# Residue replacements in a nanobody against a DUF2218 domain-containing protein

Target, a DUF2218 domain-containing protein or one domain of it: MRRSRVHHTGRPFARTQESPMPTSLGRATTDAAPRYAKQLASHFGRKIPSEATPDGGHRLTFQQTDVLLQPAADHLLIRVTAPDASALSSIREVVGSHLERFGQRNELSVTWDEPSDD

Starting nanobody: EVQLVESGGGVVQPGRSLRLSCAASGFIFVVNNMHWVRQAPGKGLEWIGNIGFDDDTNYNPSLKSLVTISRDDSTNTLYLQMNSLRAEDTAIYYCARSPGGSRDSYNIKGLDYWGKGTLVTVSS

Residues are numbered sequentially along each chain, not by an antibody scheme. Replacements were always in the binder, and target residues are identified as such. Every structure and binding outcome here was predicted, and none was measured.

The site combined hydrophobic and basic surfaces. In CDR1, Ile28 and Val31 lay against target Phe62, Gln63, Ile91 and Val94, while Phe53 of CDR2 met the helix bearing target Phe44. Binder Asp54 formed a salt bridge with target Arg46, as Asp55 and framework Asp73 did with target Lys47. CDR3 placed Arg103 beside target Arg101.

## Trial 1: arginine in place of Ile28, methionine in place of Phe53, serine in place of Gly100

Ile28 had touched target Gln63 and Ile91, and Phe53 target His43, Phe44, Lys47 and Ile48. Gly100 of CDR3 only grazed the surface. By the model, the variant was far less likely to bind than the start. No reliable pose emerged. Lost hydrophobic packing was a plausible cause, but no single replacement could be blamed.

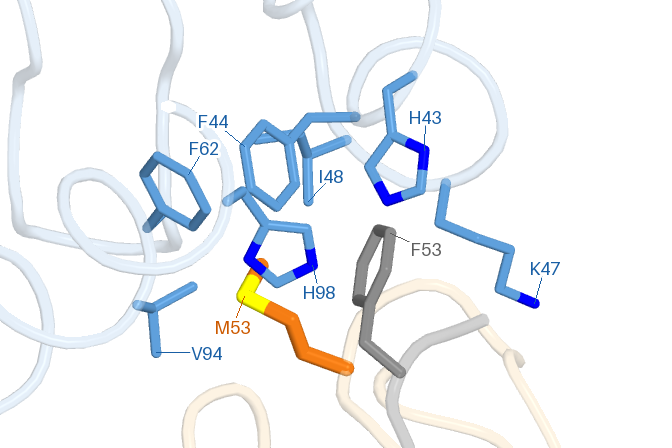
Methionine (new, orange) in place of Phe53 (old, gray), with target residues in blue, including His43, Phe44, Lys47 and Ile48. Here and below, any dashes link polar atoms that lie close in one sampled model; the text goes by what most predictions agree on, which may be fewer bonds.

## Trial 2: glutamine in place of Phe53

Besides its packing, Phe53 made a backbone hydrogen bond to target Lys47. Glutamine alone was expected to reduce affinity, so the starting design remained the current lead. The complex could not be placed with confidence, suggesting that a flexible polar amide substituted poorly for the aromatic ring.

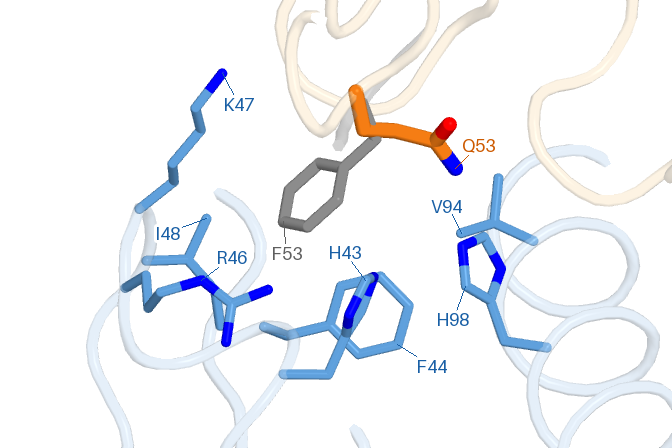
Glutamine in place of Phe53, with target His43, Phe44, Lys47 and Ile48.

## Trial 3: histidine in place of Gly101

Binder Gly101, in CDR3, had only brushed target Val94. Histidine made binding more likely, by the model, and was carried forward. It formed a backbone hydrogen bond to target Ser97 and rested against target His98 and Arg101. Nearby, Pro99 reached target Glu93 and Asp104 paired with target Arg101, although Phe53 lost its backbone hydrogen bond. Closer engagement of CDR3 probably explained the gain.

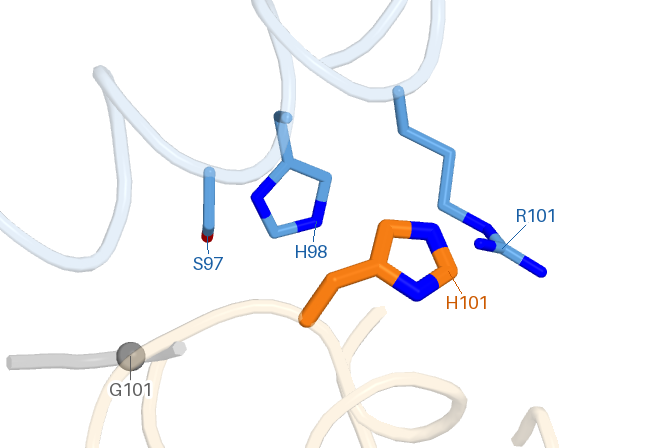
Histidine in place of Gly101 near target Ser97, His98 and Arg101, with the old binder overlaid on the new pose.

## Trial 4: leucine in place of Ile28, glycine in place of His101 and Ser102

In the current lead, Ile28 touched target Phe62, Gln63 and Ile91, His101 held its new contacts, and Ser102 had no stable partner. The combination was expected to reduce affinity. Leu28 missed target Ile91, Gly101 only grazed target Ser97, and the Pro99 and Asp104 contacts disappeared. Reversal of the previous gain was the likeliest reason.

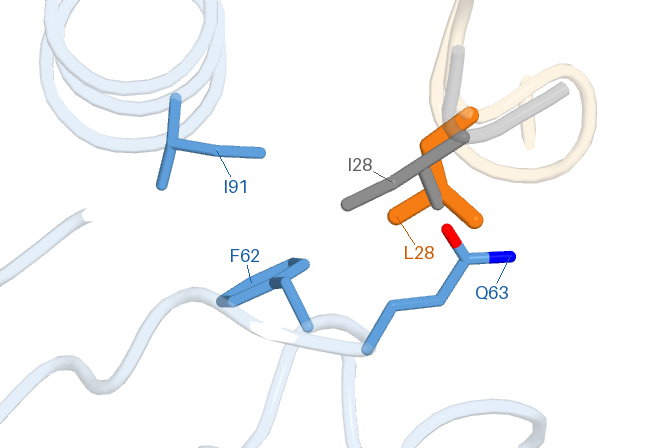
Leucine in place of Ile28, with target Phe62, Gln63 and Ile91.

## Trial 5: leucine in place of Phe53

Phe53 now lay against target His43, Phe44 and Lys47. The model rated the leucine variant less likely to bind. Leu53 kept the first two contacts but met target Lys47 only through a backbone hydrogen bond, and Pro99 and His101 lost packing. Hydrophobicity without the broad ring was apparently insufficient.

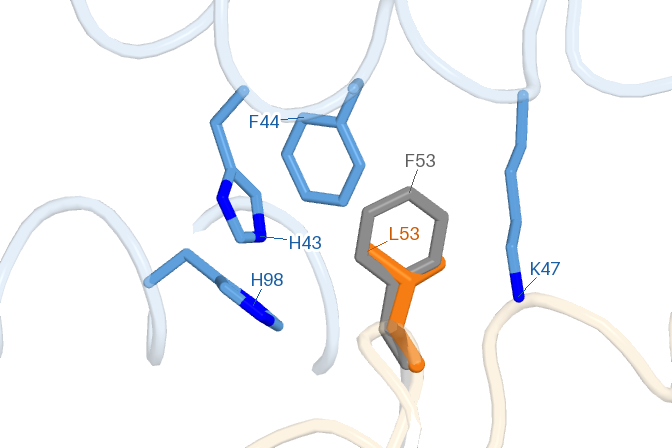
Leucine in place of Phe53, with target His43, Phe44, Lys47 and His98.

## Trial 6: glutamate in place of His101

His101 engaged target Ser97, His98 and Arg101. Reduced affinity was expected with glutamate. Glu101 touched the first two and formed a salt bridge with target Arg101, but binder Asp104 lost its own bridge to that arginine. The new charge seemed to displace an ion pair instead of adding one.

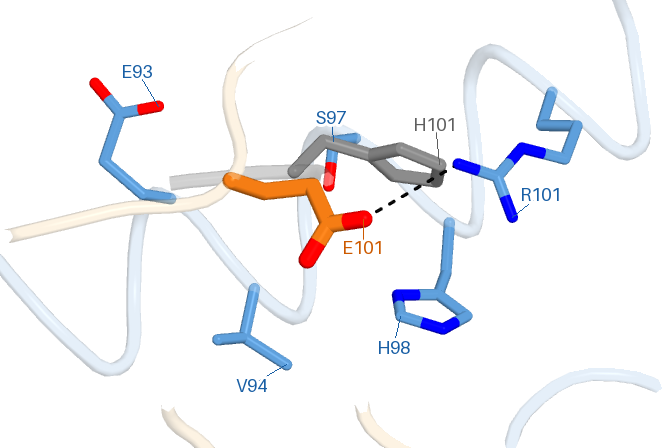
Glutamate in place of His101 near target Ser97, His98 and Arg101, with the old binder overlaid on the new pose.

## Trial 7: threonine in place of Phe53

This replacement removed the ring that covered target His43, Phe44 and Lys47. Binding became less likely, by the model. In a shifted pose, Thr53 made a backbone hydrogen bond to target Lys47 and a hydrogen bond to target His98. These polar contacts apparently did not repay the lost packing.

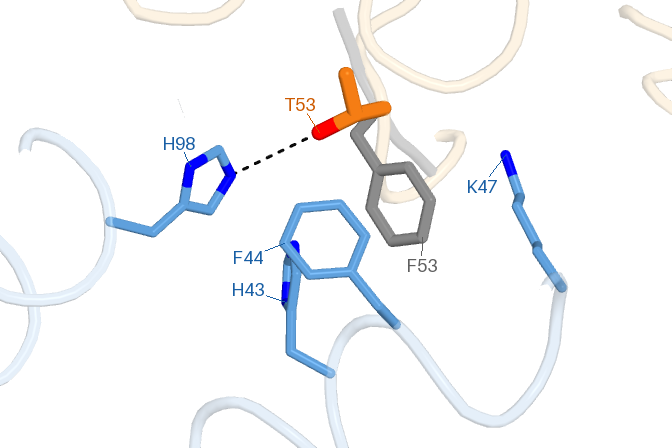
Threonine in place of Phe53, with target His43, Phe44, Lys47 and His98.

## Trial 8: asparagine in place of Asp54

Asp54 was paired with target Arg46. Its neutral counterpart was expected to reduce affinity. Asn54 only skimmed target His43 and Arg46, and some CDR1 and CDR3 packing was lost. Because the two side chains are similar in shape, the missing charge was the probable cause.

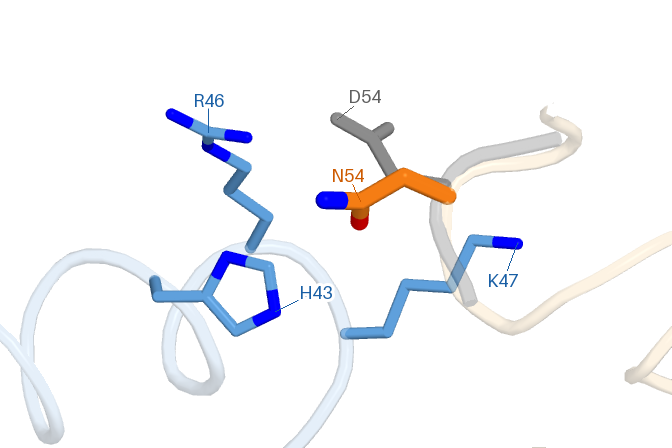
Asparagine in place of Asp54, with target His43, Arg46 and Lys47.

## Trial 9: tyrosine in place of Arg103

Binder Arg103 leaned on target Arg101 despite their shared charge. With tyrosine, the design was less likely to bind, by the model. Tyr103 kept that contact and added a hydrogen bond, but Val31, Pro99 and His101 each lost packing. Those losses may have outweighed any relief of repulsion.

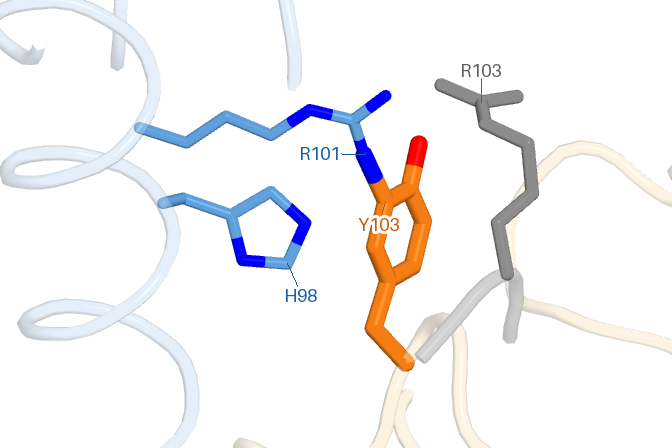
Tyrosine in place of Arg103 near target His98 and Arg101, with the old binder overlaid on the new pose.

## Trial 10: glycine in place of Asp55, valine in place of Gly100, isoleucine in place of Asp104

Asp55 lightly touched target Lys47, Gly100 grazed target Glu93, Ser97 and His98, and Asp104 bridged to target Arg101. Together the replacements were expected to reduce affinity. Val100 settled against target Glu93 and Val94, but Gly55 and Ile104 found no stable partners, and Ile28 and Val30 lost contacts as the pose moved. The new packing probably cost too much elsewhere, though individual effects were not separated.

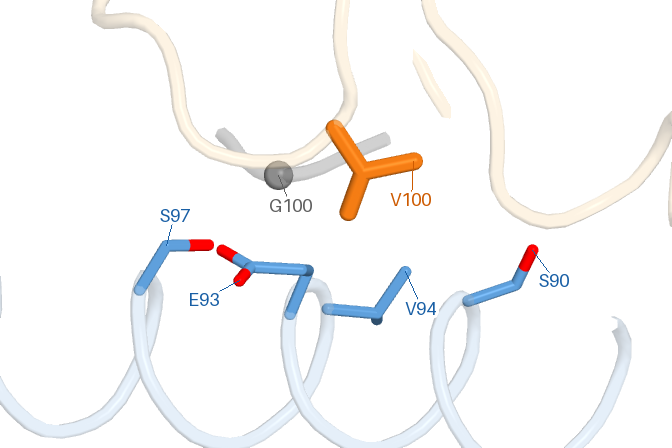
Valine in place of Gly100, with target Ser90, Glu93, Val94 and Ser97.

## Trial 11: aspartate in place of Gly52

Gly52 of CDR2 had no lasting contact with the target. Aspartate was expected to enhance affinity and joined His101 in the current lead. Asp52 had no lasting contact either, but the pose shifted. Val31 reached target Ile91, Asn32 hydrogen-bonded to target Ser90, and Phe53 regained its backbone bond to target Lys47. Among the losses was the bond from His101 to target Ser97. The benefit appeared indirect, perhaps arising from loop shape or added negative charge near a basic surface.

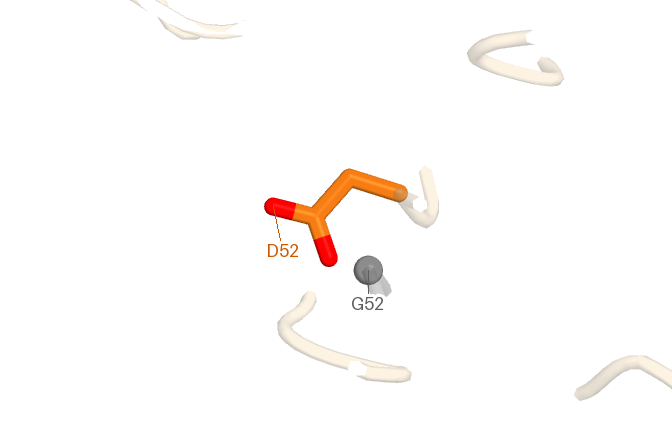
Aspartate in place of Gly52, with no target residue close enough to be drawn.

## Trial 12: aspartate in place of Asn33, glycine in place of His101 and Ser102

His101 now only brushed target Glu93, while Asn33 of CDR1 and Ser102 lacked stable partners. The model made this variant far less likely to bind. The pose moved, the glycines made only glancing contacts, and Val31, Asn32 and Phe53 lost their holds on target Ile91, Ser90 and Val94, respectively. A looser CDR3 or the new charge may have been responsible.

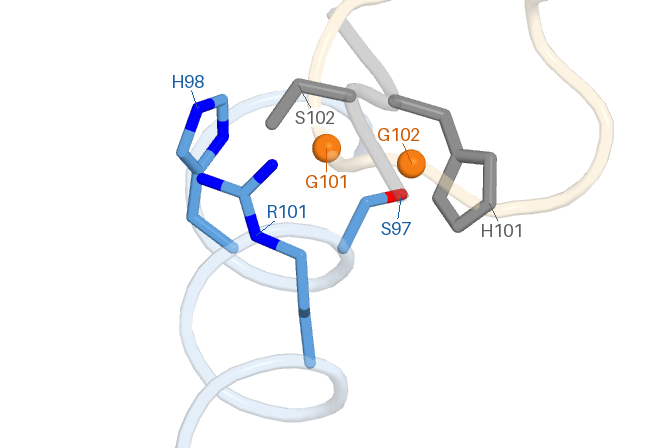
Glycine in place of His101 and Ser102 near target Ser97, His98 and Arg101, with the old binder overlaid on the new pose.

## Trial 13: phenylalanine in place of Asn32, aspartate in place of Ser98, glycine in place of His101

Asn32 hydrogen-bonded to target Ser90, binder Ser98 in CDR3 had no stable partner, and His101 grazed target Glu93. This set was expected to reduce affinity. Phe32 lay on target Ser90 and Val94 in an altered pose, while Asp98 stayed unengaged and Gly101 nearly so. Val31 lost target Ile91 and Phe53 lost target Val94, so the rearrangement may have sacrificed useful packing.

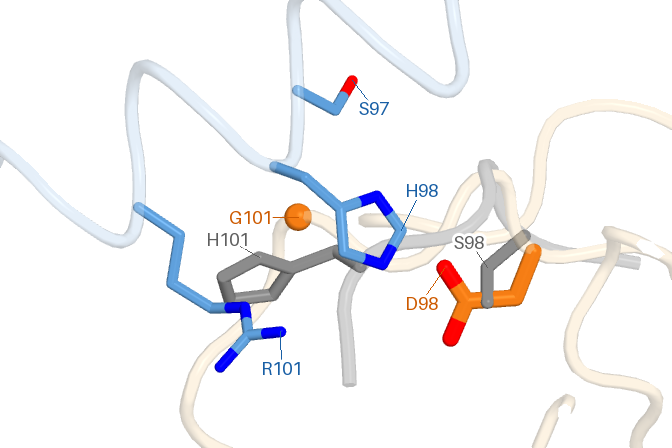
Glycine in place of His101 and aspartate in place of Ser98 near target Ser97, His98 and Arg101, with the old binder overlaid on the new pose.

## Trial 14: phenylalanine in place of Asn32

Only Asn32, the hydrogen-bond partner of target Ser90, was replaced. The result was less likely to bind, by the model. Phe32 touched just that serine, probably too small a surface to compensate for the lost bond.

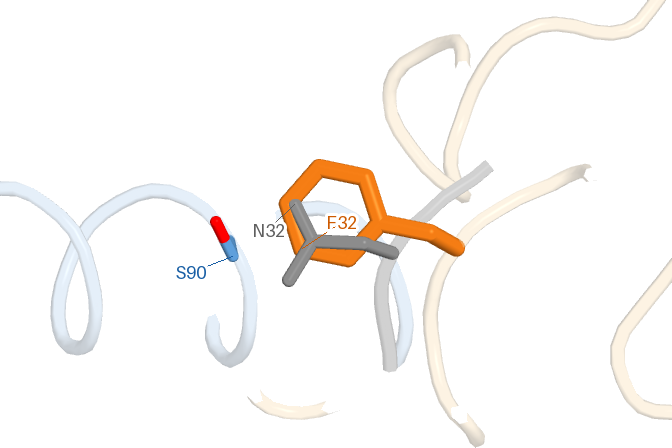
Phenylalanine in place of Asn32, with target Ser90.

## Trial 15: glutamate in place of Arg103

In the current lead, Arg103 no longer held a steady contact. Reversing its charge left expected affinity about the same, and arginine was retained. Glu103 was equally unengaged, which likely explained the indifference.

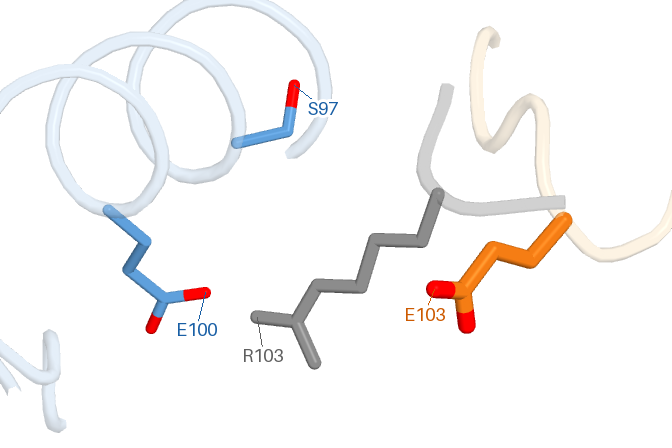
Glutamate in place of Arg103, with target Ser97 and Glu100.

## Trial 16: leucine in place of Ile28, phenylalanine in place of Asn32, glycine in place of His101

Ile28 touched target Gln63, Asn32 bonded to target Ser90, and His101 skimmed target Glu93. The combination was expected to enhance affinity and became the current lead. Leu28 contacted target Phe62 as well as Gln63, and Phe32 spread across target Ser86, Ala87 and Ser90. Val31 gained a backbone hydrogen bond to target Ser90 but lost target Val94, and Gly101 made only light contacts. Each replacement had appeared in a less favored design, so the gain seemed to depend on context, perhaps because the other two let the ring seat more fully.

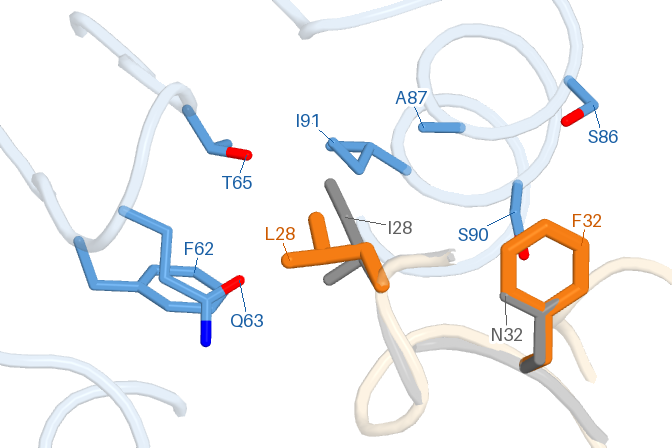
Leucine in place of Ile28 and phenylalanine in place of Asn32 near target Phe62, Gln63, Ser86, Ala87 and Ser90, with the old binder overlaid on the new pose.

## The design with Leu28, Phe32 and Asp52

The best design overall came from trial 16: EVQLVESGGGVVQPGRSLRLSCAASGFLFVVFNMHWVRQAPGKGLEWIGNIDFDDDTNYNPSLKSLVTISRDDSTNTLYLQMNSLRAEDTAIYYCARSPGGSRDSYNIKGLDYWGKGTLVTVSS

It differed from the start at Leu28, Phe32 and Asp52, position 101 having returned to glycine. By the model, it was far more likely to bind than the starting nanobody, and its interface was predicted with confidence.

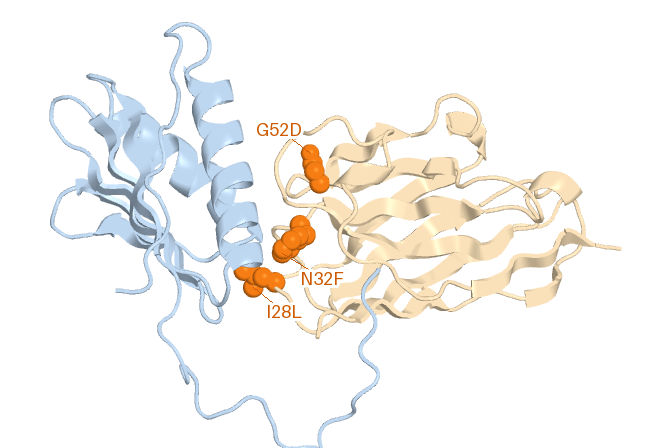
The whole final complex, with the target pale blue, the binder pale orange and side chains that differ from the start as orange spheres.

## What the predictions favored

The predictions favored an aromatic ring at binder position 53, finally seated against target Phe44, Lys47, Ile48 and Val94. They also favored a hydrophobic CDR1: Leu28 and Val30 around target Phe62, Val31 on target Ile91, and Phe32 over target Ser86, Ala87 and Ser90. Phe32 was favored only alongside Leu28 and Gly101.

Acidic side chains suited the basic surface. Asp54 ended paired with target Arg101 and hydrogen-bonded to target His43 and His98, Asp55 and Asp73 bridged to target Lys47, and Asp52 appeared to help indirectly. CDR3 preferences depended on the pose. His101 helped early but was later dispensable, and in the final complex Gly100 made a backbone hydrogen bond to target Ser90 while Arg103 paired with target Glu93.

The predictions argued against smaller or polar residues at position 53, neutralizing Asp54, and combinations that placed glycine at both 101 and 102. They also tended to disfavor replacements that gained a local contact at the expense of established packing or salt bridges.